Designing a minibinder against PdxA

How does a small helical protein grip a surface where nonpolar side chains lie among acidic and basic ones? It has to cover the greasy parts while finding partners for the charges it shields from water. This is the problem posed by a largely helical site on the pyridoxal phosphate biosynthetic protein PdxA from Prevotellaceae.

Target sequence: MDDNKLRIAITQGDANGIGLELIFKTFASPEMFELCTPIIYGSPKVAAYHKKALNLDVNFSIIQHANEAKPERLNLLAISDEEVKIEFGTPNEAAAALARKAIDRAVADCKAGIVNAIVNAPISEKHFFAAQEHPLSLSQYIAKQLGETGETLEMWLNECLRITTLSGELAIKDVANEITKERIESTVRLLHNSLCRDFMISIPRVAVLALNPTLEDQPCKEEQEVISPAIKQLIAEGYTAFGPYQADSFFGNREFDTFDAVLAMYHDQAMIPFKALSCEGGVRLITGLSAVVTSTDDEALDGKAGQGVSNEIAFRHAIYLALDVYRNRKAYDQPYKNPLKKLYHEKRDESDKVRFNVTKKKESNEEQQSK

Starting binder, 74 residues: MSEKEKEFQRILRRVRRFARREGAEDEFERAYRAGVASGDLDAFIDYLRAFTRRHREYRAAMELYVDLAAARAK

The two are predicted to dock like this:
Amino acid sequence: MDDNKLRIAITQGDANGIGLELIFKTFASPEMFELCTPIIYGSPKVAAYHKKALNLDVNFSIIQHANEAKPERLNLLAISDEEVKIEFGTPNEAAAALARKAIDRAVADCKAGIVNAIVNAPISEKHFFAAQEHPLSLSQYIAKQLGETGETLEMWLNECLRITTLSGELAIKDVANEITKERIESTVRLLHNSLCRDFMISIPRVAVLALNPTLEDQPCKEEQEVISPAIKQLIAEGYTAFGPYQADSFFGNREFDTFDAVLAMYHDQAMIPFKALSCEGGVRLITGLSAVVTSTDDEALDGKAGQGVSNEIAFRHAIYLALDVYRNRKAYDQPYKNPLKKLYHEKRDESDKVRFNVTKKKESNEEQQSK
Amino acid sequence: MSEKEKEFQRILRRVRRFARREGAEDEFERAYRAGVASGDLDAFIDYLRAFTRRHREYRAAMELYVDLAAARAK
Repeated sequence: MDDNKLRIAITQGDANGIGLELIFKTFASPEMFELCTPIIYGSPKVAAYHKKALNLDVNFSIIQHANEAKPERLNLLAISDEEVKIEFGTPNEAAAALARKAIDRAVADCKAGIVNAIVNAPISEKHFFAAQEHPLSLSQYIAKQLGETGETLEMWLNECLRITTLSGELAIKDVANEITKERIESTVRLLHNSLCRDFMISIPRVAVLALNPTLEDQPCKEEQEVISPAIKQLIAEGYTAFGPYQADSFFGNREFDTFDAVLAMYHDQAMIPFKALSCEGGVRLITGLSAVVTSTDDEALDGKAGQGVSNEIAFRHAIYLALDVYRNRKAYDQPYKNPLKKLYHEKRDESDKVRFNVTKKKESNEEQQSK
Repeated sequence: MSEKEKEFQRILRRVRRFARREGAEDEFERAYRAGVASGDLDAFIDYLRAFTRRHREYRAAMELYVDLAAARAK
């Protein structure tokens, strides 16, 4: 019964952004406290300012340590008592520093086992790392704070799709040089592991997109010499990887409905269809970490900051994802003397699960493939 | 219809699909129609809370219940 009361660290995000609006709107619904014990990592002064400025009817209890958190209420762990001038929509170093403090403290508490998962309200990643000699991605930053050197992967999720990219935000002229057999193989292996462990999919099916269209009925160099060989190697290693698929027909014909995840070659190849297919916004998972870390696909400092018009449903779903991933990992990581026995006894139940990304016909096909 | 009513209807369609997949669509529709007819949508939301506990995938059902309850408040 009360084992559903996991402690979720919720970082406030950028103090000038929409993060606290999303958090307060989420926990204005008392039903959320049936799912988790929330702990905002942030400034009480910033939180009070946002509550007043946006006229939000939400109460929170200020605590100093995460183990003081109480169920059935919104807890706020005070990470700073400094005065902060709030300028909605405006980037500045004070807001970035506060966002870093919140994330650092949440990571420390998660590493210590005091909280079960981390949900980050939106930050401006560019301003978050502006003072750094070489900006890290948020996933690299969190891995470093955890003391971990393994590869990480960012996955985007909505109602229709789990998708990730091989390369980050690069100029298009640089994308082809970043596509290597080794990167495709390591990314698909990490994605496969996440689908198994984070989503409890026994035999995950991964679609890999082509970089190029077909020219004169022949594959381009990248498909022929890099992408197809990587897929062949992965199949030889026992992964259920498929492709390369032409991206336009793949998304245009909804071929993603028969896969558990999609690997795109570059940023816009993934983000354009992801955002076009999203009804209520998307969520993000950083996998490959020992800690469960989710967020939304929202922009922290867009023109909506301070306007009270932001929709919290994606943020609520980021919390759901964190809870589901935490529980899936716990179940997956348990040692069993007879793992085959467990899979047979629960095979139908896992294939019947309603997932954020699997509410369609794919679930009936997976029922046959799940052990 | 208002943006909040549109959001409620989108979430309700997702709950309907879940109930159908679990073989419980008729039970769900009877409870929903009863709530609408009585003007007591809170009673329907309470039914969904109890409904979610009876299903093997109750975690996913609880999340849909919370979505619908949040949307109904508006």

All structures and binding effects here are computed predictions, not experimental findings. Each mutant is made from, and compared with, the best design so far, called the reference.

1. Problem: Does leucine in place of the binder's Val66 raise, lower or preserve binding? Solution: It lowers predicted binding sharply. Val66, on helix 4, nestles among the target's Glu31, Met32, Leu35 and Tyr320, and with leucine the binder cannot be placed reliably. Both residues are nonpolar, so the longer side chain probably fits this hollow poorly.

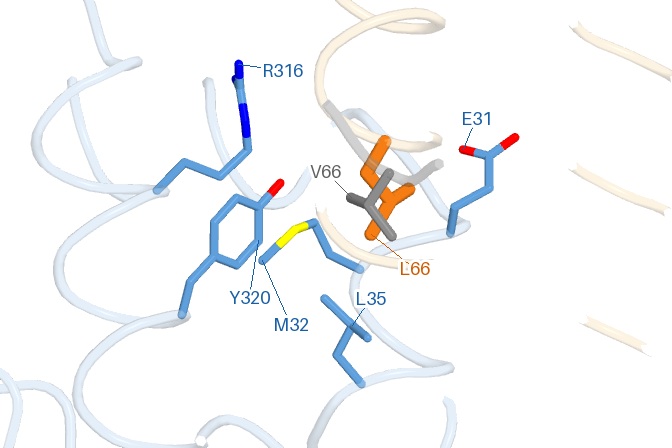
Leucine in place of Val66 near target Glu31, Met32, Leu35 and Tyr320, with the old side chain gray, the new one orange and target residues blue. Here and below, any dashes link polar atoms that lie close in one sampled model; the discussion ignores those that don't recur across predictions.

2. Problem: What happens to binding if we go with tryptophan in place of the binder's Arg59? Solution: It is predicted to get much weaker. Arg59, on helix 4, lies against the target's Arg327 despite their shared charge. Tryptophan would remove that repulsion, yet no dependable complex emerges. Its bulky, rigid ring may be hard to accommodate.

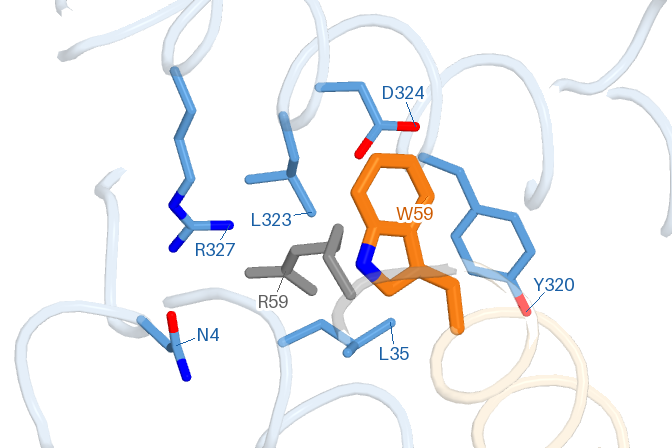
Tryptophan in place of Arg59, overlaid on the reference pose near target Asp324 and Arg327.

3. Problem: Would leucine in place of the binder's Arg21 help or hurt the interaction? Solution: It is predicted to hurt badly. Arg21, on helix 1, rests against the target's Val354. Leucine seems a natural partner for valine, but the binder's position becomes uncertain, and this contact does not explain why.

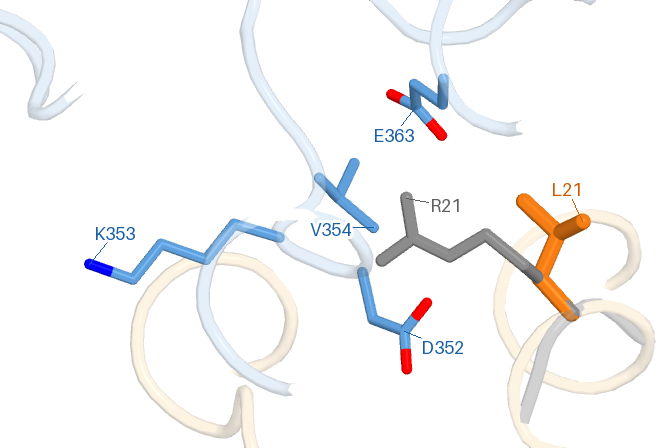
Leucine in place of Arg21, overlaid on the reference pose near target Asp352, Lys353 and Val354.

4. Problem: Summarise the consequence of tyrosine in place of the binder's Glu57 and arginine in place of Ala70. Solution: Greatly reduced binding is predicted. Glu57, in a loop, only grazes target residues Asp352 to Val354, while Ala70, on helix 4, brushes the target's Ser29 and Arg316. The mutant has no reliable placement. Crowding is plausible, but neither substitution can be singled out.

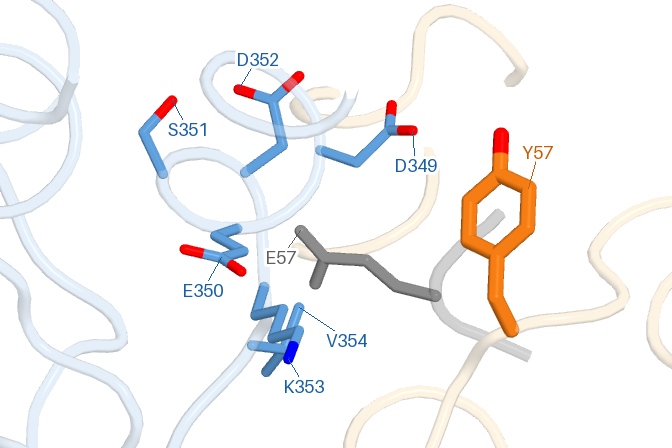
Tyrosine in place of Glu57, overlaid on the reference pose near target Asp352, Lys353 and Val354.

5. Problem: Indicate whether lysine in place of the binder's Arg10 raises, lowers or preserves binding. Solution: It lowers modelled binding. On helix 1, lysine keeps arginine's salt bridge to the target's Glu280 and adds one to Glu159. The binder shifts: its Lys74 pairs with target Glu312, its Arg53 leaves target Met1, and its Asp67 loses a backbone hydrogen bond with target Tyr320. These exchanges do not clearly explain the decline.

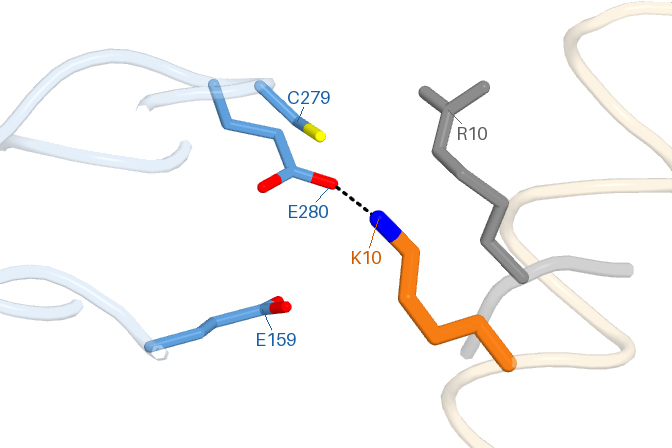
Lysine in place of Arg10, with target Glu159, Cys279 and Glu280.

6. Problem: What happens with histidine in place of the binder's Arg49? Solution: Predicted binding improves, and this mutant becomes the reference. Arg49, on helix 3, lies against the target's Glu34 and forms a salt bridge with it, whereas histidine makes a hydrogen bond. The binder shifts, with the same changes at Lys74, Arg53 and Asp67 as in mutant 5, so those alone are unlikely to explain the gain. A compact polar side chain may simply sit better here.

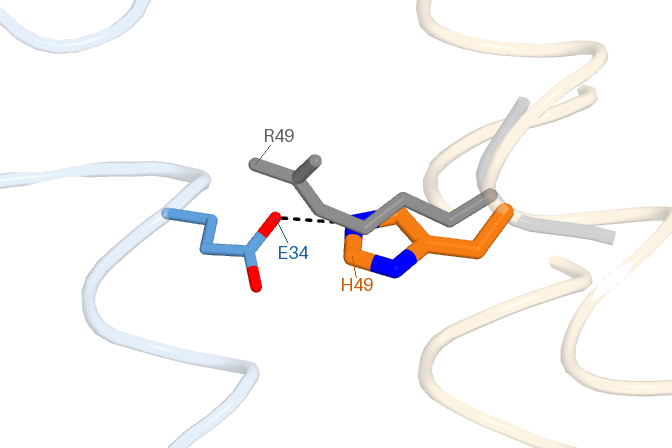
Histidine in place of Arg49, with target Glu34.

7. Problem: Would leucine in place of the binder's Arg59, with glutamine in place of Glu63, help or hurt? Solution: They are expected to hurt greatly. In the new reference, Arg59 forms a salt bridge with the target's Asp324 and a hydrogen bond with Asn328, besides touching Arg327. Leucine keeps only the Arg327 contact. Further along helix 4, glutamine turns Glu63's repulsion from target Asp324 into a hydrogen bond, and the binder shifts. That relief perhaps fails to repay the lost polar contacts.

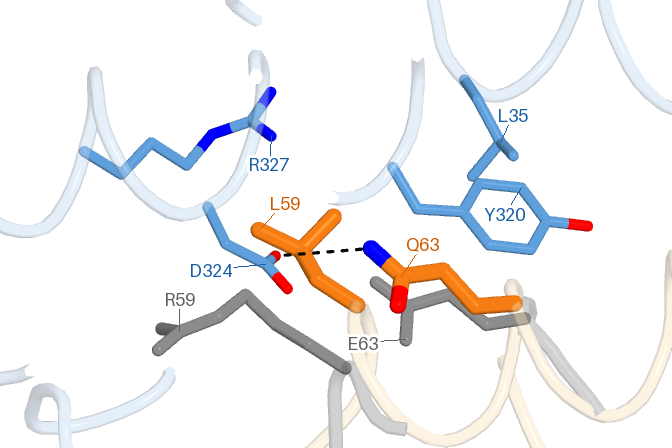
Leucine in place of Arg59 and glutamine in place of Glu63, with the old binder overlaid on the new pose near target Tyr320, Asp324 and Arg327.

8. Problem: Summarise the effect of leucine in place of the binder's His55 and glutamine in place of Arg59. Solution: Much weaker computed binding. His55, on helix 3, has no lasting target contact, while Arg59 pairs with the target's Asp324. The mutant yields no trustworthy complex. Losing that pairing without compensation may matter, though His55 could also support the binder's fold.

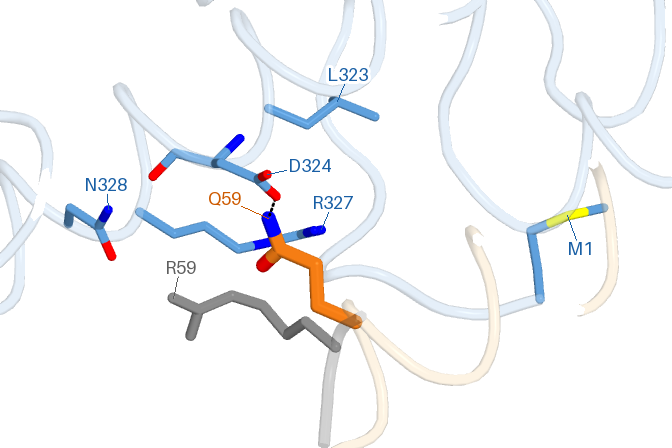
Glutamine in place of Arg59, with target Asp324, Arg327 and Asn328.

9. Problem: Does binding rise, fall or hold with glutamate in place of the binder's Arg10, leucine in place of Tyr58 and isoleucine in place of Ala69? Solution: It is predicted to fall steeply. The binder's placement becomes uncertain. Glutamate would put a negative charge where Arg10 pairs with the target's Glu280, and isoleucine adds bulk where Ala69, on helix 4, meets target Glu31. Tyr58, in a loop, has no consistent partner. Any of the three could contribute.

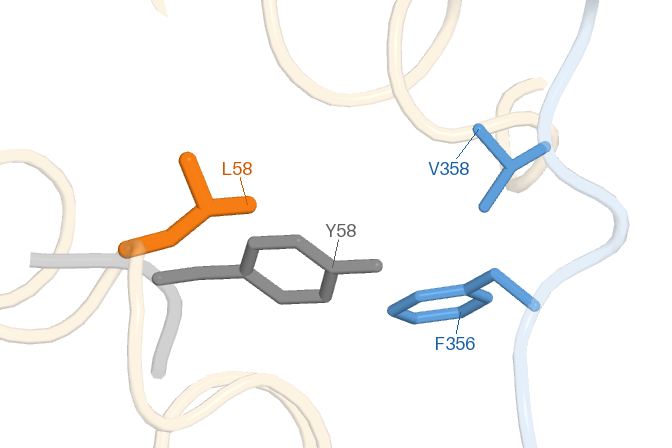
Leucine in place of Tyr58, overlaid on the reference pose near target Phe356 and Val358.

10. Problem: What happens with aspartate in place of the binder's Glu27, tyrosine in place of Arg56 and serine in place of Asp67? Solution: Modelled binding gets far weaker, with no convincing bound arrangement. Glu27, on helix 2, makes no regular contact, and Arg56, in a loop, just skims target Met1. Asp67, on helix 4, pairs with the target's Arg316 and hydrogen-bonds to His317 and Tyr320. Short, neutral serine is therefore the likeliest cause, though it is not tested alone.

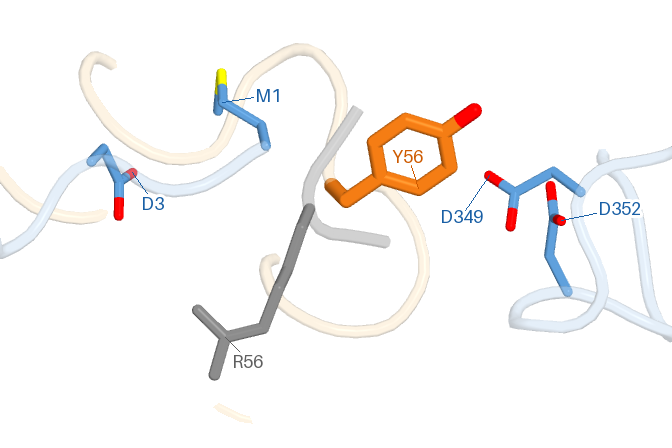
Tyrosine in place of Arg56, overlaid on the reference pose near target Met1, Asp3 and Asp352.

11. Problem: Would histidine in place of the binder's Arg59, with tyrosine in place of Glu63, help or hurt? Solution: They are predicted to help, and both enter the reference. Like leucine in mutant 7, His59 keeps only its contact with the target's Arg327. Tyr63 removes a charge repulsion, lies against the target's Leu35, Tyr320 and Asp324, and hydrogen-bonds to Asp324 and Arg327. The binder shifts, and its Glu7 gains a hydrogen bond to target Asn311. Tyrosine's broader packing may be what glutamine lacks, but the gain belongs to the pair.

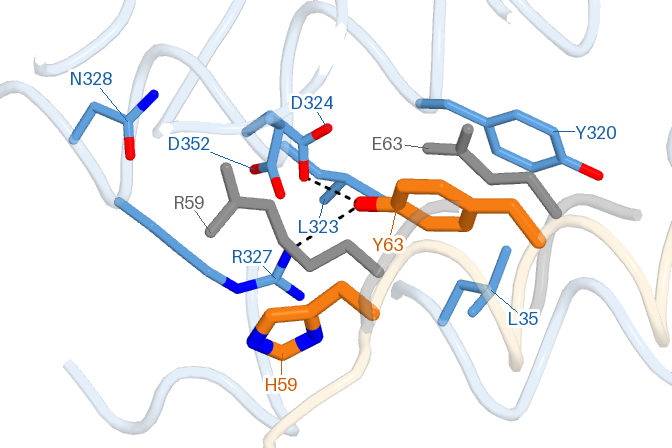
Histidine in place of Arg59 and tyrosine in place of Glu63, with target Leu35, Tyr320, Asp324 and Arg327.

12. Problem: Summarise the consequence of glutamate in place of the binder's Arg30, proline in place of His59 and arginine in place of Met62. Solution: Enhanced predicted binding, and all three are carried forward. Position 30, on helix 2, has no steady partner before or after, and Pro59 lets go of target Arg327. On helix 4, Met62's packing against target Glu34 and Leu35 gives way to a salt bridge from Arg62 to target Asp324, albeit near the positive Arg327. As the binder shifts, its Tyr65 takes over from His49 in hydrogen-bonding to target Glu34. Restoring a positive partner for Asp324 plausibly helps, although no substitution is isolated.

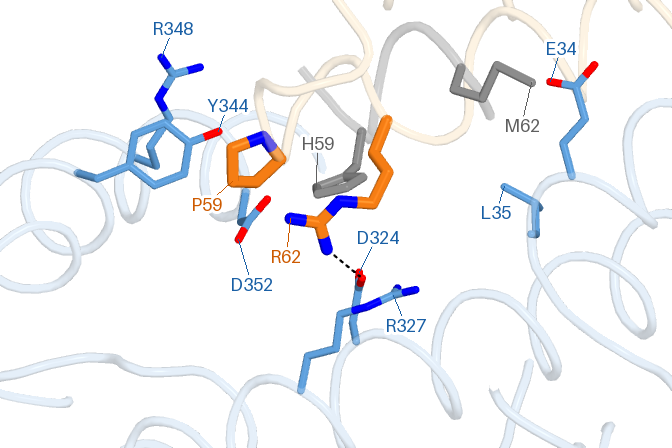
Proline in place of His59 and arginine in place of Met62, with target Glu34, Leu35, Asp324 and Arg327.

13. Problem: Indicate how binding responds to tyrosine in place of the binder's Arg20 and aspartate in place of Val66. Solution: Predicted binding drops sharply, so the reference stands. The mutant cannot be positioned with confidence. Arg20, on helix 1, has no persistent target contact, so suspicion falls on aspartate, which would bury a charge in a largely nonpolar hollow beside the target's acidic Glu31.

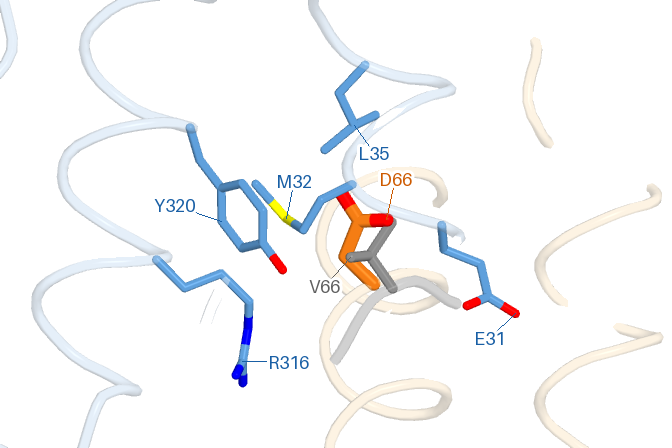
Aspartate in place of Val66, overlaid on the reference pose near target Glu31, Met32, Leu35 and Tyr320.

The best design is mutant 12, predicted to bind far better than the starting binder. It carries Glu30, His49, Pro59, Arg62 and Tyr63.

Final sequence: MSEKEKEFQRILRRVRRFARREGAEDEFEEAYRAGVASGDLDAFIDYLHAFTRRHREYPAARYLYVDLAAARAK

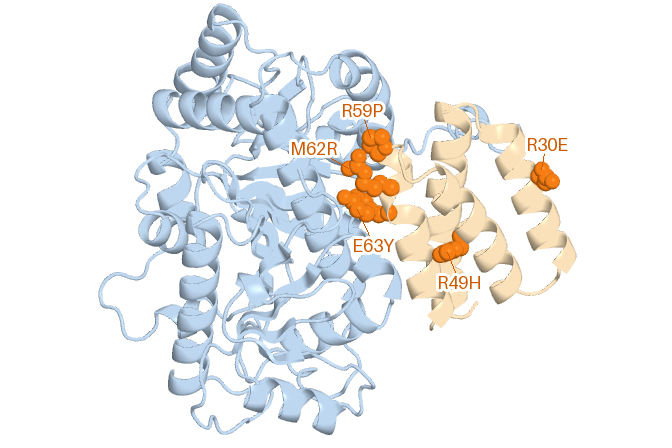
The final complex, with the target pale blue, the binder pale orange and side chains that differ from the start as orange spheres.

The predictions favor an interface built on the binder's helix 4. It offers a compact nonpolar Val66 to the hollow by target Met32, Leu35 and Tyr320, and an acidic Asp67 to target Arg316 and His317. Tyrosines at binder positions 63 and 65 combine packing with hydrogen bonds, and Arg62 supplies a positive partner for target Asp324.

Beyond that helix, the predictions favor the binder's Arg10 facing target Glu280, and histidine at position 49, which ends up hydrogen-bonded to target Glu31. They disfavor leucine and probably charge at binder position 66, tryptophan at 59, lysine at 10 and leucine at 21. Giving up Arg59 is favored only in mutants that also carry Tyr63, so neighboring positions are best judged together.